A nanobody against a helical surface of a bacterial DUF4180 protein

The surface that this nanobody covered on its target, a bacterial DUF4180 domain-containing protein, was largely helical. It mixed acidic and other polar side chains with leucine and tyrosine, offering both hydrogen-bond partners and nonpolar area to bury. All structures and binding outcomes described here were computational estimates, and none was measured.

Target sequence: MNITVNEKDGSRVAVISSDSLIIKNVDDALDLLADVHYNHGCDKMLVRKENIVEDFFELSTRLAGEILQKYTNYQMAIAIVGEFGSYNSKSLNDFIYECNQGKKIVFRSTEEEALEALHSID

Starting nanobody sequence: EVQLVESGGGLVQPGRSLTLSCAASGFTISDYSMGWYRQAPGKQRELVAAIKGSSTNYADSVKGRFTISRDNAKNSIYLQMNSLRPEDTALYYCAAHKVGDGRLYDYWGQGTQVTVSS

Residues were numbered sequentially along each chain, without an antibody numbering scheme. In the starting model, the binder's third complementarity-determining loop, CDR3, lay across target Asp27, Leu30 and Asp31 and reached Lys70 and Tyr74. Target Tyr38 was surrounded by binder His97, Leu104 and Asp106 from that loop and by Tyr37 and Trp108 from the framework. Next to it, target Asn39 met the binder's framework Leu47 and CDR2 residues Ala50 and Asn57. Each mutant was made from the best design so far and compared with it.

The mutation Asp101→His, in the binder's CDR3, left predicted binding about the same. The aspartate had made a backbone hydrogen bond to target Asp27 while holding its own negative charge close to that residue. Histidine kept the bond and removed the like-charge pairing, and binder Leu47 picked up a contact with target His40. The repulsion had apparently cost little, and the mutation was not kept.

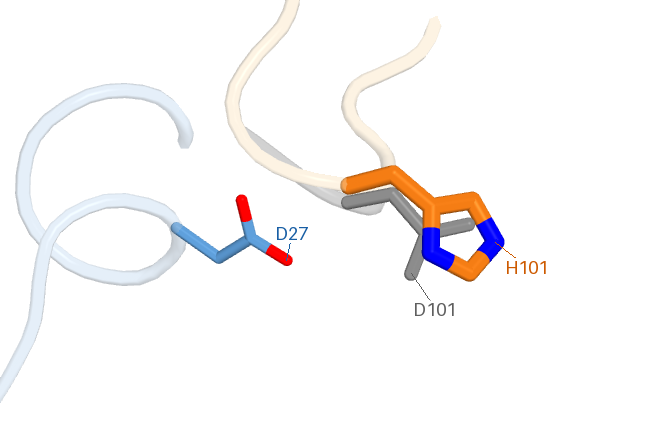
Asp101→His beside target Asp27, with the old side chain in gray, the new one in orange and the target in blue. The close-ups each come from a single predicted structure, whose polar contacts are dashed; the text counts only contacts that most of the models share.

Asp101→Arg was also neutral by the model. A positive side chain might have paired with target Asp27, but arginine formed no salt bridge and simply preserved the backbone hydrogen bond. With acidic, near-neutral and basic residues faring alike, the position seemed to act through its main chain. Asp101 stayed.

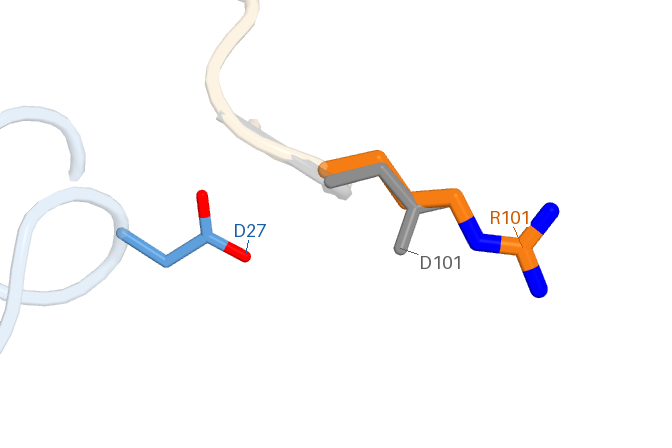
Asp101→Arg beside target Asp27.

Near the end of CDR3, Asp106→Tyr gave a predicted loss and was discarded. The aspartate had both rested against target Tyr38 and hydrogen-bonded to it, whereas the new ring only grazed it. A contact gained between binder Leu47 and target Gly41 did not make up the difference. Neighboring aromatic rings need a suitable geometry to stack, which this position probably did not provide.

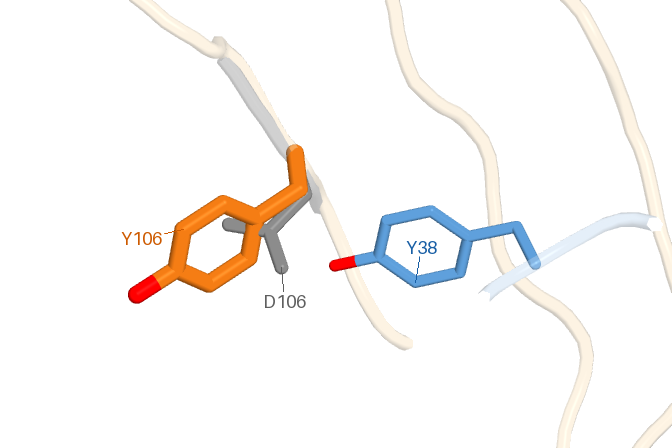
Asp106→Tyr with target Tyr38.

The CDR3 mutant Leu104→Tyr was far less likely to bind, by the model. Leucine had lain against target Tyr38 and Tyr74, an aliphatic side chain meeting aromatic rings. The mutant could not be placed reliably on the target, so its contacts were unknown. One plausible reading was that the site could not accommodate a long, rigid ring with a polar tip.

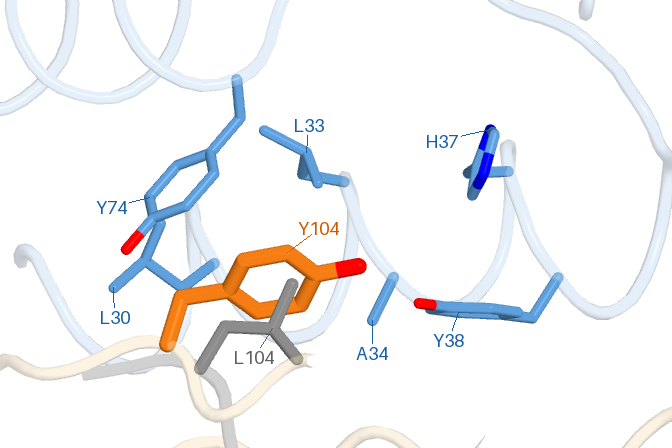
Leu104→Tyr among target Leu30, Leu33, Ala34, His37, Tyr38 and Tyr74.

Leu104→Met scored below the best design so far, which was still the starting sequence. Methionine kept the contacts with target Tyr38 and Tyr74 and extended to Leu33 and Ala34, while binder Leu47 touched target His40. The broader contact did not explain the loss. The cost of ordering a flexible, unbranched chain may have outweighed the extra reach.

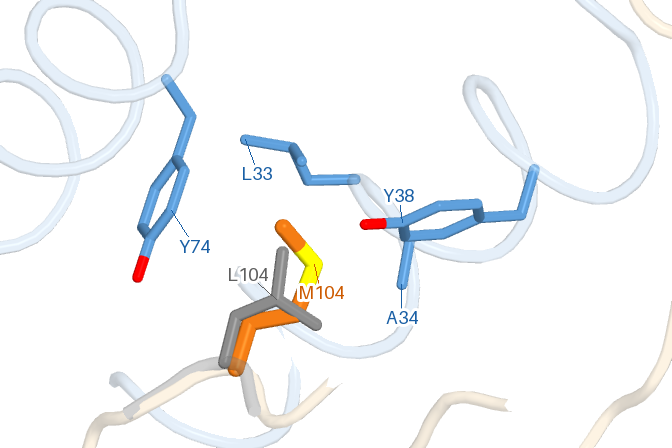
Leu104→Met with target Leu33, Ala34, Tyr38 and Tyr74.

Leu104→Ile was predicted to boost binding and was carried forward. Isoleucine gave up the contact with target Tyr38 and settled against Leu30, Ala34 and Tyr74, and its backbone formed a hydrogen bond to Tyr74. Binder Leu47 again met target His40, but it had done so in mutants that brought no gain. Because leucine and isoleucine are isomers, shape was the likely cause: branching nearer the backbone appeared to suit this nonpolar patch.

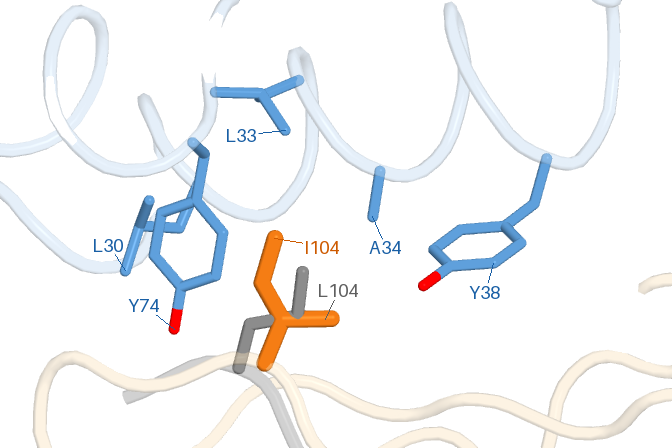
Leu104→Ile with target Leu30, Leu33, Ala34, Tyr38 and Tyr74.

For His97→Val, near the start of CDR3, the predicted effect was positive. Valine lay against target Tyr38 as histidine had, and binder Ser33 gained a hydrogen bond to target Asn39. A nonpolar group may have been a better neighbor for the tyrosine ring, or replacing the imidazole may have let the serine approach its partner. The best design so far now carried Val97 and Ile104.

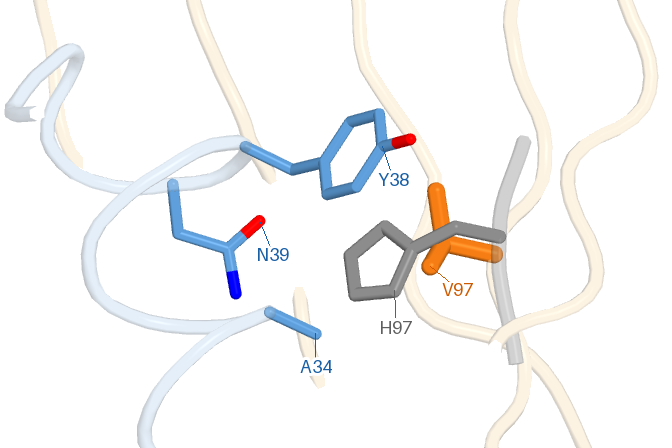
His97→Val with target Ala34, Tyr38 and Asn39.

Lys52→Gln/Val97→Pro/Gly100→Lys/Gly102→Met, spanning CDR2 and CDR3, produced a large predicted loss and was dropped. Binder Lys52 and Gly100 had only brushed target Asn39 and Asp27, respectively, but Val97 had contacted Tyr38 and the Gly102 backbone had hydrogen-bonded to Asp27 and Lys70. No dependable complex emerged for the mutant. Adding proline and removing glycines could have altered the shapes open to the loop, although no single mutation could be blamed.

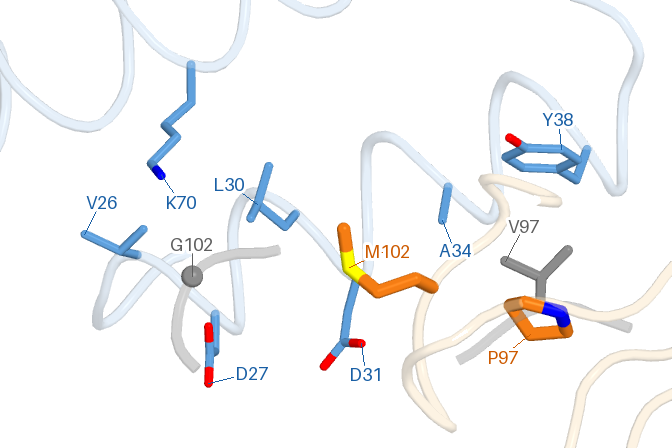
Gly102→Met and Val97→Pro, overlaid on the earlier design's pose, with target Val26, Asp27, Leu30, Asp31, Ala34, Tyr38 and Lys70.

Asp106→Leu was predicted to diminish binding. Leucine still touched target Tyr38, but its side chain could not hydrogen-bond to it. Binder Trp108 also lost its contact with Tyr38, and binder Ile104 lost both its contact with target Ala34 and its backbone bond to Tyr74. In this setting the aspartate seemed to help position its neighbors, and it was retained.

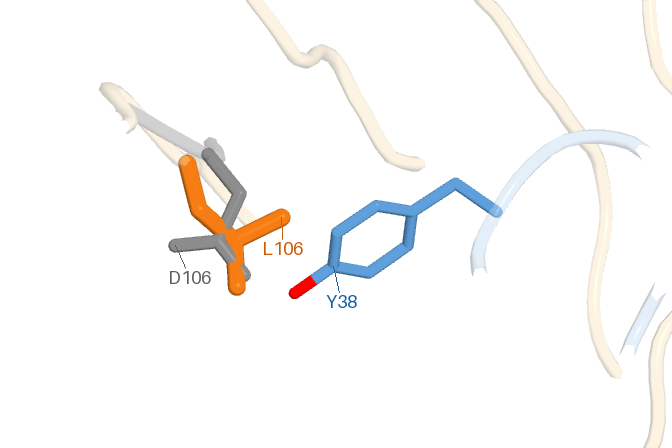
Asp106→Leu with target Tyr38.

The CDR3 mutation Val99→Leu had a negative predicted effect. Valine had fitted against target Asp27, Leu30 and Asp31, and leucine kept only Leu30 and Asp31. The backbone bonds from binder Asp101 and Gly102 to target Asp27 disappeared, as did the packing of binder Tyr37 against target Tyr38, although binder Leu47 reached target Gly41. The longer side chain probably displaced the loop from the helix, and Val99 stayed.

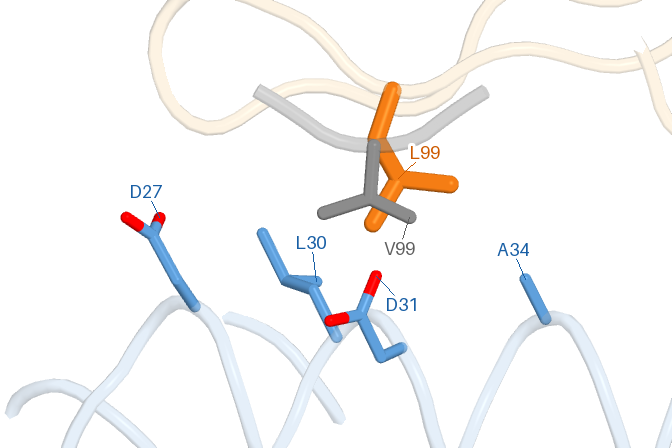
Val99→Leu with target Asp27, Leu30, Asp31 and Ala34.

With Val97→Ile/Gly102→Glu/Arg103→Trp/Asp106→Tyr, all in CDR3, the nanobody scored far below the best design so far. Its position on the target became uncertain, leaving only the old contacts as evidence. Binder Val97 and Asp106 had engaged target Tyr38, Gly102 had bonded to Asp27 and Lys70, and Arg103 had skimmed Asp27, Leu30 and Tyr74. Glutamate may have brought unwelcome bulk and charge toward Asp27, and Asp106→Tyr had already been unfavorable alone. The effects could not be separated, and none of the mutations was kept.

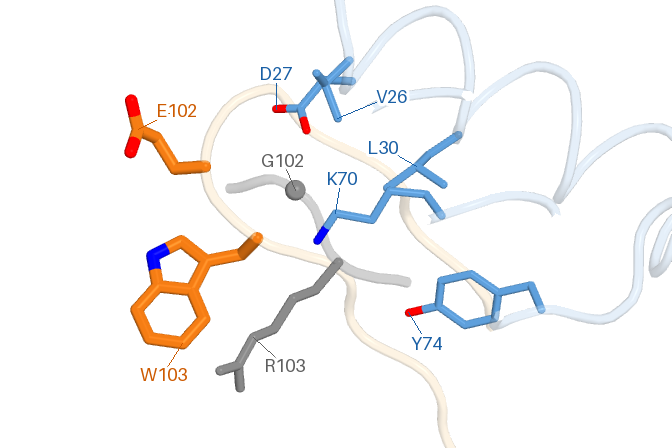
Gly102→Glu and Arg103→Trp, overlaid on the earlier design's pose, with target Val26, Asp27, Leu30, Lys70 and Tyr74.

Gly100→Val made the nanobody less likely to bind, by the model, and was set aside. Both residues made only glancing contact with target Asp27, so direct packing did not explain the result. Binder Asp101 came close to the like charge of Asp27 again, though relieving that pairing had earlier made little difference. More plausibly, valine restricted a stretch of CDR3 that benefited from the backbone freedom of glycine.

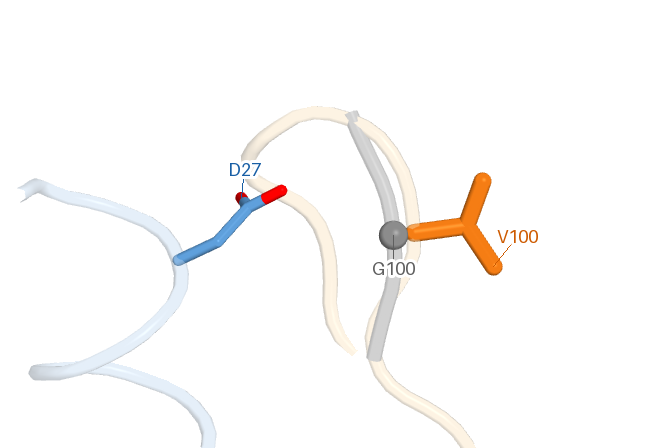
Gly100→Val beside target Asp27.

The predicted effect of Ile104→Thr was strongly negative. Isoleucine had covered target Leu30, Ala34 and Tyr74, whereas the threonine mutant had no trustworthy bound arrangement. Threonine branches at the same carbon but is shorter and carries a hydroxyl, which is costly to bury without a partner. Branching alone thus seemed insufficient without enough nonpolar bulk, and Ile104 remained.

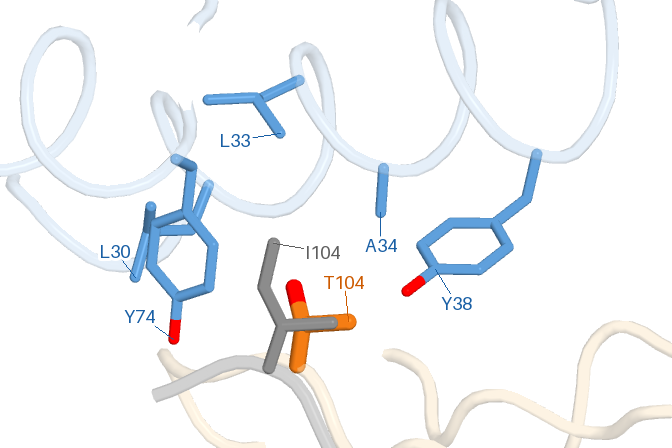
Ile104→Thr, overlaid on the earlier design's pose, with target Leu30, Leu33, Ala34, Tyr38 and Tyr74.

In CDR2, Asn57→Tyr scored about level with the best design so far. Asparagine had hydrogen-bonded to the backbone of target Asn39, while tyrosine instead leaned on Asn39 and His40. Binder Trp108 lost its contact with target Tyr38. The new packing seemed roughly to offset what was given up, and the mutation was not adopted.

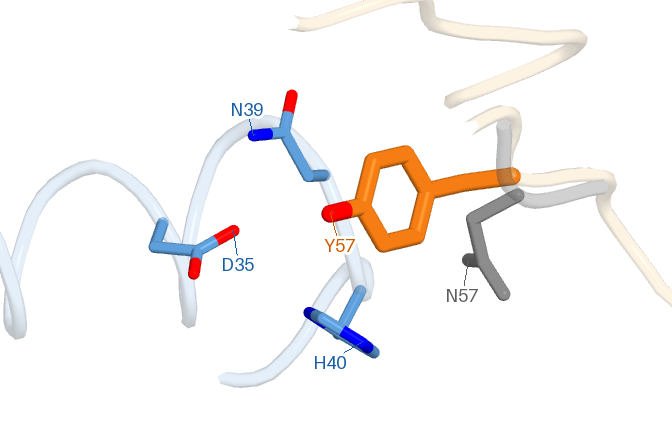
Asn57→Tyr with target Asp35, Asn39 and His40.

Ile29→Leu/Met34→Ser/Val97→Tyr/Asp106→Leu brought a predicted gain and became the best design so far. Binder positions 29 and 34, in CDR1, made no consistent target contact before or after. Tyr97 kept valine's contact with target Tyr38, extended to Ala34 and hydrogen-bonded to Asn39, while Leu106 lay against Tyr38 without the aspartate's hydrogen bond. Binder Lys52, itself unchanged, now formed salt bridges with target Asp31 and Asp35 and rested against the latter. In exchange, binder Ser33 lost its bond to target Asn39, and binder Ile104 lost its Ala34 contact and its backbone bond to Tyr74.

The combined packing and hydrogen bonding of tyrosine, together with the new charge pairing, offered a reasonable explanation, but no mutant isolated the source of the gain. Asp106→Leu had been a predicted loss on its own, so its cost was presumably either outweighed or altered by the accompanying mutations.

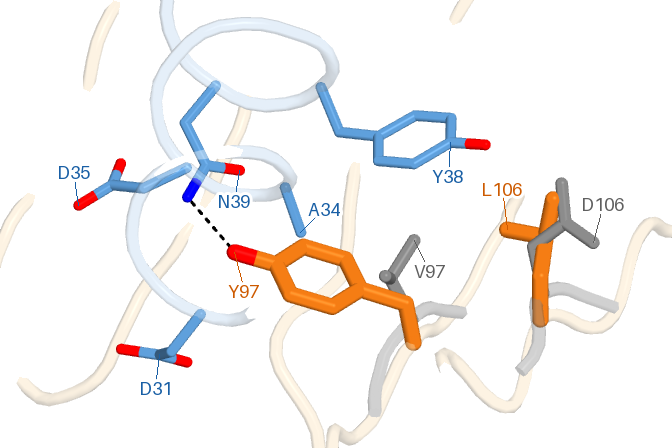
Val97→Tyr and Asp106→Leu with target Asp31, Ala34, Asp35, Tyr38 and Asn39.

The CDR3 mutant Val99→Gln/Asp101→Lys/Gly102→Tyr/Leu106→Met was predicted to diminish binding greatly and was rejected. It replaced the valine lying on target Asp27, Leu30 and Asp31, the residues whose backbones bonded to Asp27 and Lys70, and the leucine beside Tyr38. The model gave no reliable view of the new contacts. Since position 101 had tolerated a positive charge, larger side chains at 99 and 102 were likelier causes, though this remained an inference.

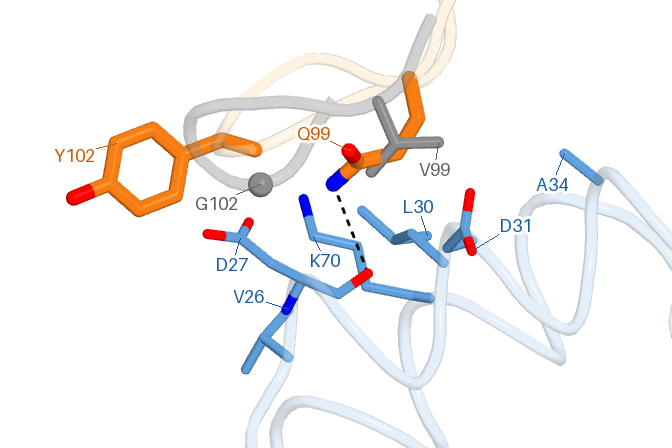
Val99→Gln and Gly102→Tyr with target Val26, Asp27, Leu30, Asp31, Ala34 and Lys70.

The best design overall differed from the start by Ile29→Leu/Met34→Ser/His97→Tyr/Leu104→Ile/Asp106→Leu. By the model it was far more likely to bind than the starting nanobody, and its interface was predicted with confidence, although binder Asp60 lay near the like charge of target Glu7.

Final nanobody sequence: EVQLVESGGGLVQPGRSLTLSCAASGFTLSDYSSGWYRQAPGKQRELVAAIKGSSTNYADSVKGRFTISRDNAKNSIYLQMNSLRPEDTALYYCAAYKVGDGRIYLYWGQGTQVTVSS

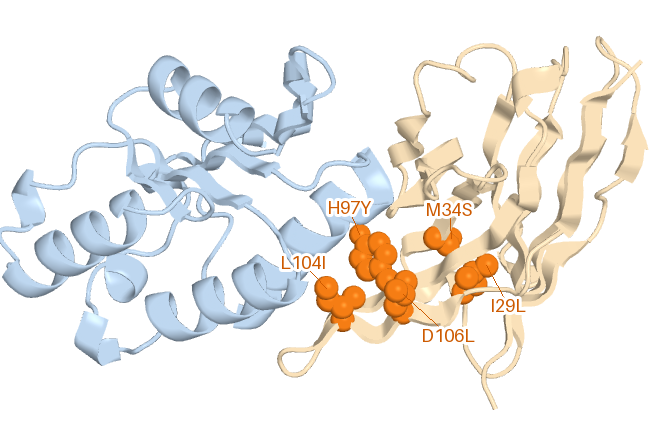
The whole final complex, with the target in pale blue, the binder in pale orange and the side chains that differ from the start as orange spheres.

The predictions favored a binder whose CDR3 fitted closely against the target's helices. At binder position 104 they preferred isoleucine, against target Leu30 and Tyr74, with leucine and then methionine behind it and tyrosine and threonine strongly disfavored. At 99 they preferred compact valine to leucine, and at 100 glycine to valine, next to the backbone bonds from 101 and 102 to target Asp27 and from 102 to Lys70. The side chain at 101 mattered little. Gly102 looked safest left alone, since every mutant replacing it had a large predicted loss, though always alongside other mutations.

Around target Tyr38 and Asn39, the predictions favored packing supported by hydrogen bonds, including those from binder Tyr37 and Asn57 to the target backbone. Position 97 did better with valine than with histidine and held tyrosine in the best combination, where binder Lys52 also paired with target Asp31 and Asp35. Position 106 favored hydrogen-bonding aspartate over tyrosine or leucine in single mutants, and leucine was carried forward only as part of that combination. The changes to avoid were added bulk where the loop approached target Asp27, a polar or oversized residue at 104, and removal of the hydrogen bond from 106 to target Tyr38 with nothing gained in return.